# Mutating a nanobody against a metallothiol transferase

The surface covered by this nanobody centers on one helix of its target, a metallothiol transferase from Alphaproteobacteria. Strands flank the helix on one side, and loops and the end of a second helix lie on the other.

Target sequence: MAGMAVELVGIDHVAINVSDLQKSAAFYEHVFGFTILHTWTTTWMVGRGNVKLGLFYRPDAKSPPDLETVFVVKHVAFLVDGDKFAAAQDALRLSGIPFDGPEDTGIAYSVFFRDPDNIQIELTTYHAASAPS

Starting nanobody: QVQLVETGGGLVQAGGSLRLSCAASGNTSGIGVTGWYRQAPGKQRELVAAIFSRGFKHYADSVQGRFTISRDNAKNAVYLQMNSLTPEDTAVYFCNAVTFTSGRGYTIEDYWGQGTQVTVSS

Predicted complex (target, then binder):
Amino acid sequence: MAGMAVELVGIDHVAINVSDLQKSAAFYEHVFGFTILHTWTTTWMVGRGNVKLGLFYRPDAKSPPDLETVFVVKHVAFLVDGDKFAAAQDALRLSGIPFDGPEDTGIAYSVFFRDPDNIQIELTTYHAASAPS
Amino acid sequence: QVQLVETGGGLVQAGGSLRLSCAASGNTSGIGVTGWYRQAPGKQRELVAAIFSRGFKHYADSVQGRFTISRDNAKNAVYLQMNSLTPEDTAVYFCNAVTFTSGRGYTIEDYWGQGTQVTVSS
């Protein structure tokens, strides 16, 4: 049998817990232009093109007390074209969204910020022309 | 702050139409998403339709083709035109608006109206 591993096409979506579906949908629309792709009773799929998040409504969820001592997904990273990376930072500044970076992560350049439930979002680029100025 | 007031509910016979209005006051330039929700007795509140700041519209499957959401920015109002109503559309309809305020850090707040009753008789 050719191949012993599962062949993947890509990541279809990432699922995250949110305290408020509307607030999170508005945030990702404001930052990324995401819109609602589908709704279930307590879960919305939001996205643009093939980039999708599943928003799971958990109004009683609490932030973990120390992310460095729990086994959770650390952040969601989105790829940004190198020639768009400076514009992405400008968009965050104009929106008033605080972010860390840009920084050289060893293999890429990244900025980091938080969504309404303090989930860490990373924007990553591998293009040398987008190196920090 | 945003305050929302729903109007246009009432009693209507099956097959009829109603137009709900959600009038917003306060800082309406920061509204990113406005939506209509409904809650029938004994059921959870559900999204009916939403209009995003960039103009994209979303409809629940159960109302697609019968309901139309629209926005009039000059009047700070969002409307839900409801056609071909059935008794299953009977519910309290709520308007929700989410604001994104930027410039010195960001704040995301949502606001709800008090709701308006829609009753569709068979």
């Amino acid at each position: 049998m050719a191949g012993m591993a599962v062949e993947l096409v890509g990541i279809d979506h990432v699922a995250i817990n949110v305290s408020d579906l509307q607030k999170s949908a508005a945030f990702y629309e404001h930052v990324f232009g995401f819109t609602i792709l589908h709704t279930w009773t307590t879960t919305w799929m939001v996205g643009r093109g093939n980039v999708k998040l599943g928003l799971f409504y958990r109004p009683d969820a609490k932030s973990p007390p120390d992310l460095e001592t729990v086994f959770v997904v650390k952040h969601v990273a989105f790829l940004v074209d190198g020639d768009k990376f400076a514009a992405a930072q400008d968009a965050l500044r104009l929106s008033g969204i605080p972010f860390d970076g840009p920084e050289d992560t060893g293999i890429a350049y990244s900025v980091f910020f938080r969504d309404p439930d303090n989930i860490q979002i990373e924007l990553t680029t591998y293009h040398a022309a987008s190196a920090p100025s | 702050q945003v305050q929302l007031v729903e109007t246009g509910g009432g009693l209507v016979q099956a097959g009829g139409s109603l137009r709900l209005s959600c009038a917003a006051s306060g800082n309406t330039s920061g509204i990113g998403v406005t939506g209509w929700y409904r809650q029938a007795p004994g059921k959870q509140r559900e999204l009916v339709a939403a209009i995003f700041s960039r103009g994209f519209k979303h409809y629940a499957d159960s109302v697609q083709g019968r309901f139309t959401i629209s926005r009039d920015n000059a009047k700070n109002a969002v409307y839900l035109q409801m056609n071909s109503l059935t008794p299953e559309d009977t519910a309290v309809y709520f308007c929700n608006a989410v604001t994104f305020t930027s410039g010195r850090g960001y704040t995301i707040e949502d606001y709800w109206g008090q709701g308006t009753q829609v009753t569709v008789s068979s």

Residues are numbered sequentially along each chain, not by an antibody convention. The central target helix presents Q22, K23, A26, F27, E29 and H30. The binder's CDR2 loop reaches E29 and the strand bearing T35 and I36, while CDR3 extends across F27 toward G96 and I97.

All structures and outcomes here are computed, not measured in an assay. Each mutant is built from and compared with the incumbent, the best design so far.

## R54S + I108A

This mutant's engagement with the target likely fades. In CDR2, serine keeps a hydrogen bond to target E29 but cannot form arginine's salt bridge. In CDR3, I108 rests against target K23, F27 and P116, whereas alanine only grazes K23. The pose also shifts, and either truncation could be responsible.

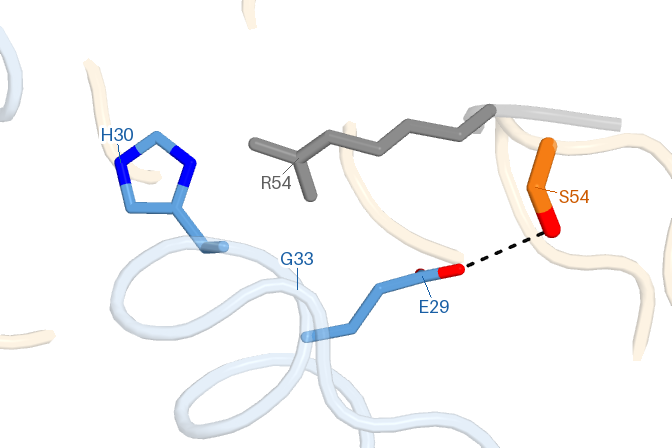
R54S near target E29, H30 and G33, with the old side chain gray, the new one orange and target residues blue. Here and below, any dashes link polar atoms that lie close in one sampled model; a bond that most other predictions lack is treated as absent in the text.

## R54F + F100G

Modelling places this mutant far below the incumbent. R54F removes the charge facing target E29, and F100G strips CDR3 of a ring lying against target F27, H30, S95 and I97. No reliable pose emerges, so the new contacts are unknown.

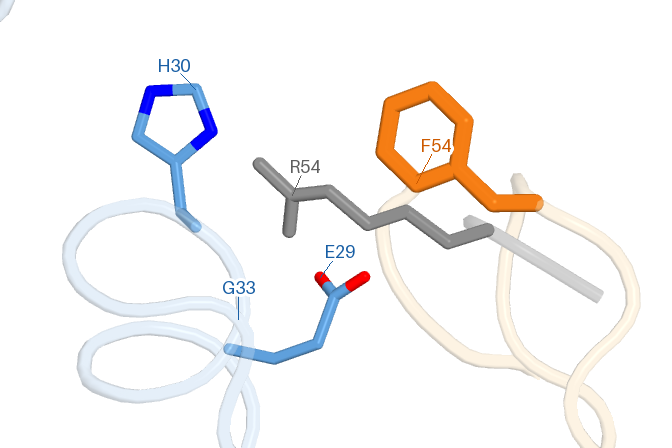
R54F laid onto the earlier pose, near target E29, H30 and G33.

## F56Y + Y106L

The predicted effect of this pair is favorable. Binder Y56 still touches target T35 and adds a hydrogen bond to the I36 backbone, plausibly through its hydroxyl. Binder L106 gives up tyrosine's contacts with target P98 and R114 but keeps F27, I97 and the backbone hydrogen bond with G96. The gain cannot be divided between them, and both enter the incumbent.

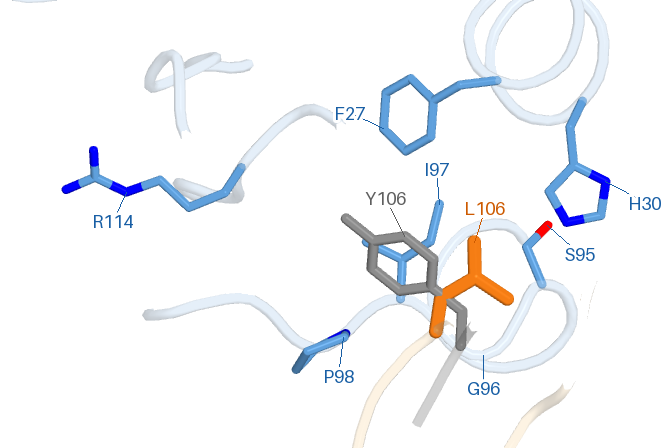
Y106L among target F27, H30, S95 to P98 and R114.

## Y56S + I108F

These mutations are predicted to produce much weaker binding. Serine reaches target T35 but loses the bond to I36. Phenylalanine touches the same target residues as I108, yet nearby binder L106 loses its backbone bond with target G96. The larger ring may displace CDR3.

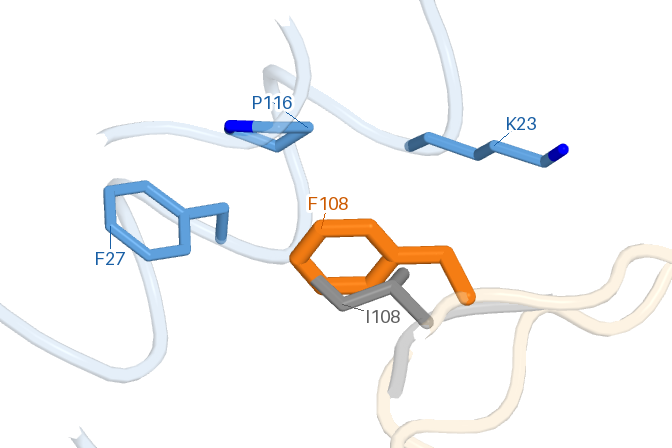
I108F against target K23, F27 and P116.

## F52I + F100I

As a result of these mutations, much predicted affinity is lost. In the incumbent, binder F52 lies against target E29 and I36, and F100 against A26, F27 and H30. The mutant cannot be placed with confidence. Isoleucine is also hydrophobic, but its branched shape may substitute poorly for a flat ring.

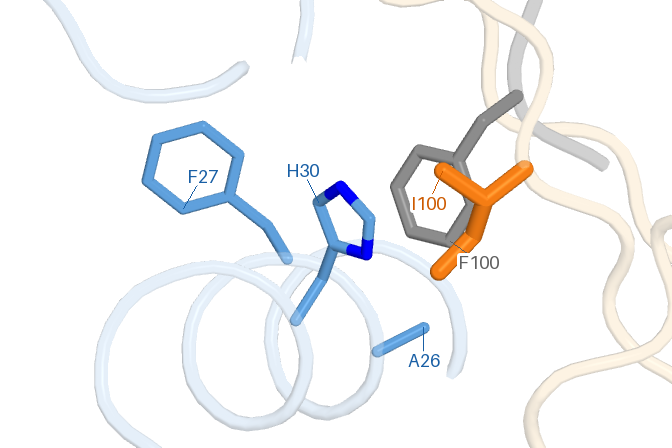
F100I beside target A26, F27 and H30.

## V33K + Y56Q

This pair is predicted to be about neutral for binding. In CDR1, position 33 exchanges contact with target A26 for Q22. Glutamine at 56 preserves the hydrogen bond to the target I36 backbone and touches both T35 and I36, suggesting that a long polar side chain can stand in for tyrosine. The incumbent stays.

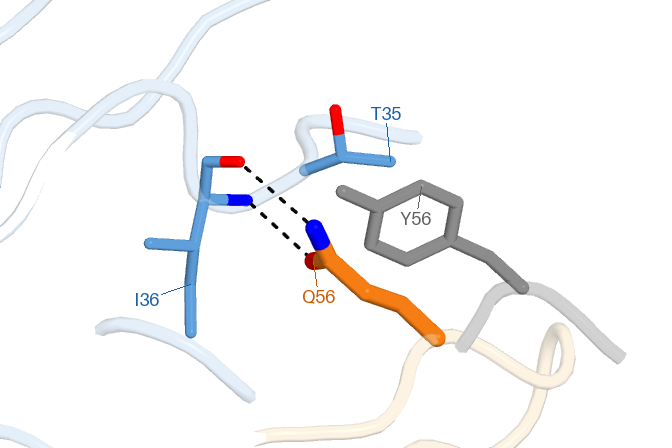
Y56Q beside target T35 and I36.

## F100L + I108W

Engagement with the target likely falls sharply. Leucine retains only target H30 among the partners of F100. Tryptophan adds target A26, but binder V98 loses Q22 and A26, and R54 loses its salt bridge. Extra bulk at one position evidently fails to make up for lost packing around it.

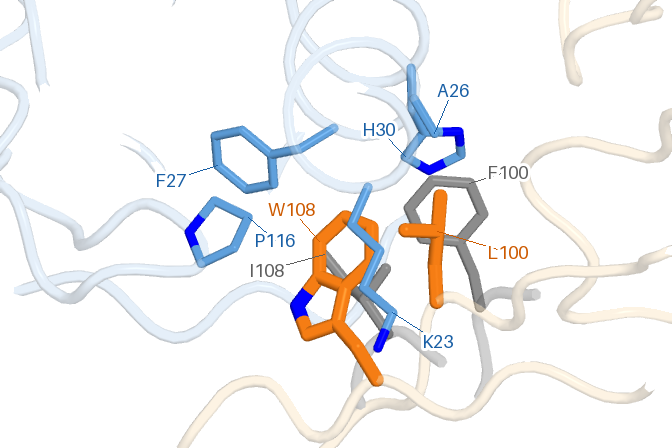
I108W and F100L with target K23, A26, F27, H30 and P116.

## G105A + L106R

The prediction puts this mutant far below the incumbent. Binder G105 only brushes target G96 and P98, while L106 lies on F27 and I97. No dependable pose is found. Alanine may restrict a bend that needs glycine, or arginine's charge may suit the hydrophobic patch poorly.

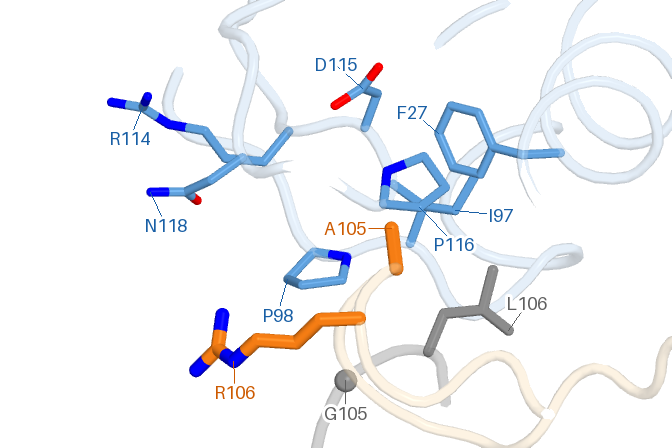
L106R and G105A laid onto the earlier pose, near target F27, I97, P98 and R114 to P116.

## F52I + G105I

The computed effect is strongly unfavorable. The binder loses the ring facing target E29 and I36, and gains a branched side chain near G96 and P98. Again the pose is uncertain. Each position has already changed in a poorly performing pair, so neither can be singled out.

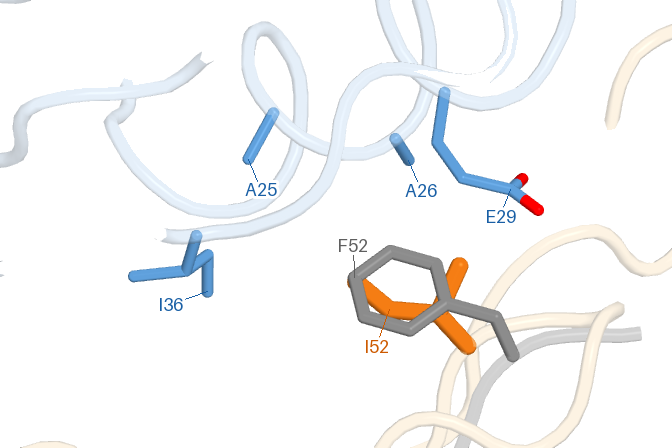
F52I near target A25, A26, E29 and I36.

## R54G + D110N

Here the model predicts essentially unaltered binding. Glycine abandons the bonds R54 makes to target E29 and H30. In CDR3, asparagine gives up a salt bridge with target K23 but replaces a like-charge encounter with D20 by a hydrogen bond. Either the effects cancel or both are small, and the incumbent stays. R54 thus appears dispensable, which casts suspicion on the partner mutations in the earlier R54 mutants.

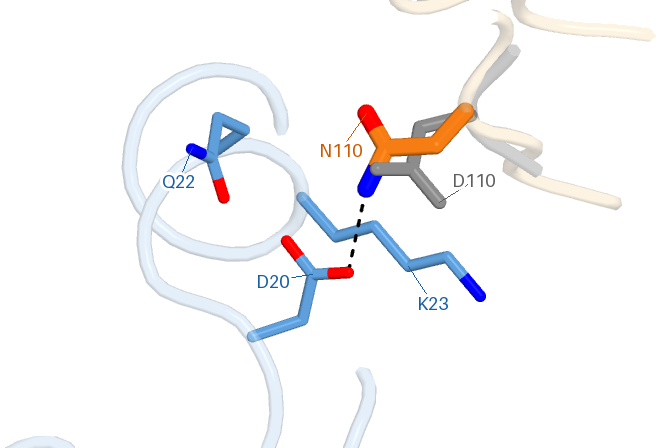
D110N beside target D20, Q22 and K23.

## G105P + L106W

With these mutations, predicted affinity is lost. Proline makes no lasting target contact. Tryptophan covers target F27, I97 and P98, but the backbone bond with G96 disappears. A stiffer or more crowded loop may be unable to align its backbone with the target's.

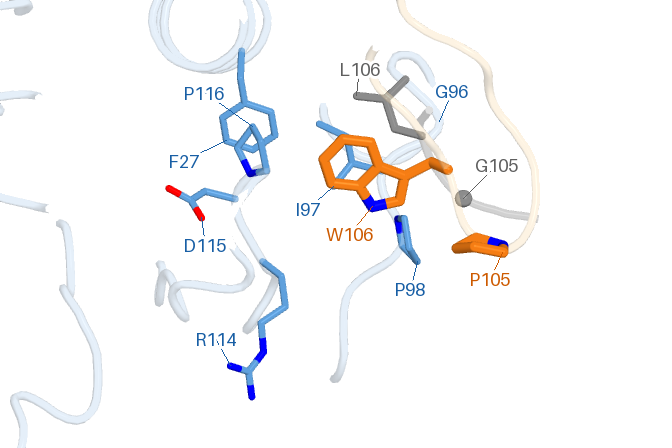
L106W and G105P near target F27, G96 to P98 and R114 to P116.

## R54S + Y56F

This pair is predicted to be highly unfavorable for binding. S54 keeps a hydrogen bond to target E29 without the salt bridge. F56 touches target I36 but has no hydroxyl to bond with its backbone, and binder V98 loses Q22 and A26. Since R54G was tolerated in another pair, the hydroxyl is a plausible cause, though the size of the drop is hard to explain.

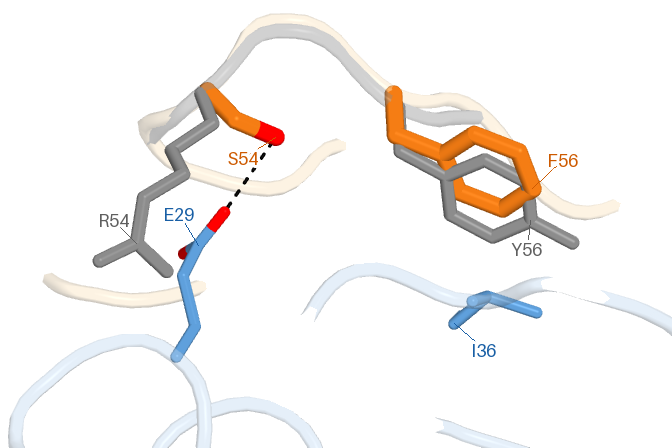
R54S and Y56F near target E29 and I36, with the old binder laid onto the new pose.

## Y56Q + S102R

The mutant's engagement with the target likely intensifies. Q56 again bonds to the target I36 backbone. In CDR3, S102 hardly reaches the target, whereas arginine lies along L94, S95 and G96 and hydrogen-bonds to the L94 backbone. Exposed carbonyls at a helix end are natural partners for arginine. The gain comes even though binder R54 loses its salt bridge. Y56Q was neutral alongside V33K, which points to R102 without proving it. Both mutations are kept.

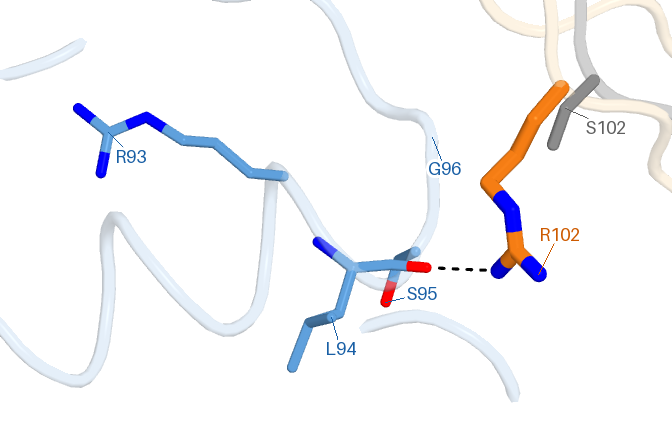
S102R beside target R93, L94, S95 and G96.

## F52Y + Q56L

Modelling places this mutant roughly level with the incumbent. Y52 keeps the ring's contacts and adds a hydrogen bond to target Q22. L56 loses the bond to target I36 but still packs there and bonds to E29 through its own backbone. Meanwhile binder Y37, L47 and H58 each lose packing, perhaps offsetting the additions. Neither mutation is kept.

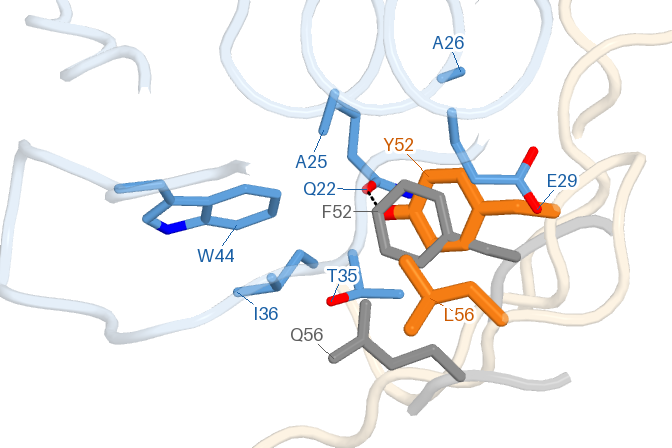
F52Y and Q56L with target Q22, A25, A26, E29, T35, I36 and W44.

## L106Y + I108A

The predicted effect is severely unfavorable. Alanine retains target K23 but loses F27 and P116. The restored Y106 makes no stable contact, although it was well seated in the starting design. This suggests that I108 helps hold the neighboring loop against the target.

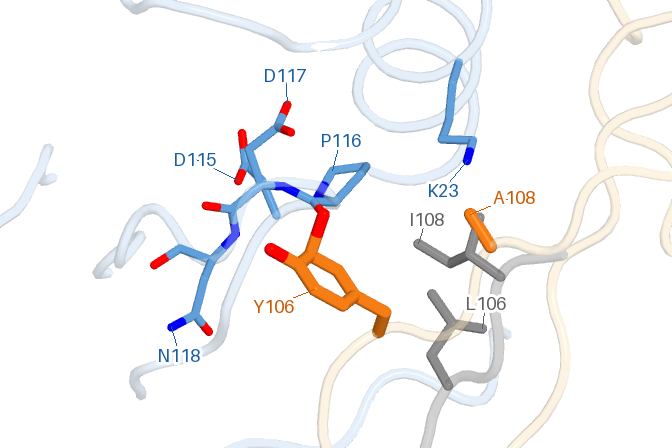
L106Y and I108A near target K23 and D115 to N118, with the old binder laid onto the new pose.

## G35Y + S53R

These mutations are expected to produce tighter binding. In CDR1, G35 scarcely meets target Q22, whereas tyrosine packs against Q22 and W44 and hydrogen-bonds to the Q22 backbone, apparently filling a gap. R53 loses serine's bond to target E29 and finds no steady partner, but binder R54 regains its salt bridge. Y35 offers the more direct explanation, though R53 may act indirectly. Both are kept.

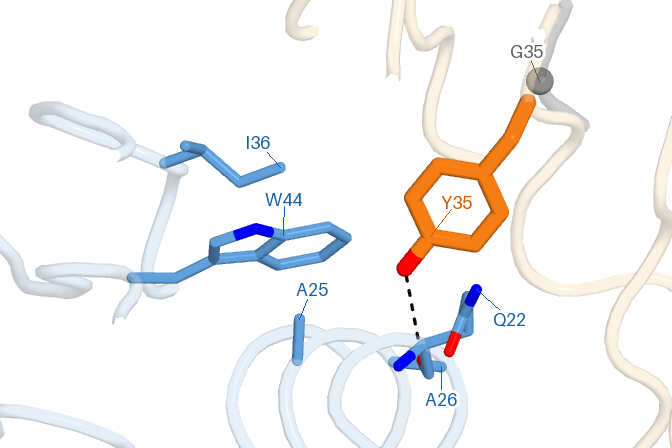
G35Y near target Q22, A25, A26, I36 and W44, with the old binder laid onto the new pose.

## The resulting design

The best design overall carries G35Y, S53R, F56Q, S102R and Y106L. Its predicted binding is far better than that of the start, and its modelled interface is confident.

Final sequence: QVQLVETGGGLVQAGGSLRLSCAASGNTSGIGVTYWYRQAPGKQRELVAAIFRRGQKHYADSVQGRFTISRDNAKNAVYLQMNSLTPEDTAVYFCNAVTFTRGRGLTIEDYWGQGTQVTVSS

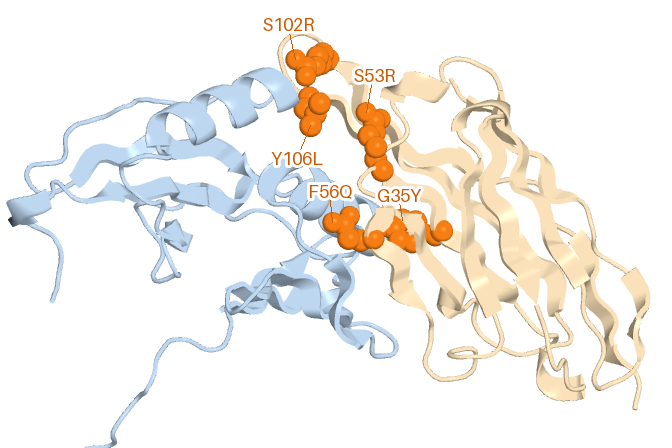
The final complex, with the target pale blue, the binder pale orange and side chains that differ from the start as orange spheres.

## What this target wants

The predictions favor aromatic cover along the central target helix: binder Y35 against Q22 and W44, phenylalanine or tyrosine at 52 against E29 and I36, and F100 against A26, F27 and H30. Beside them, medium-sized I108 suits target K23, F27 and P116.

At the edges, they favor arginine at binder 102, reaching the target R93 and L94 backbone, and glutamine or tyrosine at 56, beside the target strand. Leucine is accepted at 56 alongside Y52, and appears in the favored designs at 106. The final model shows neither the Q56 hydrogen bond nor steady L106 contacts, so those details are less secure. The salt bridge from binder R54 to target E29 appears optional.

The predictions discourage replacing binder G105, removing the rings at 52 or 100, shrinking or enlarging I108, and placing arginine or tryptophan at 106. Because every mutation comes paired with another, these preferences remain inferences.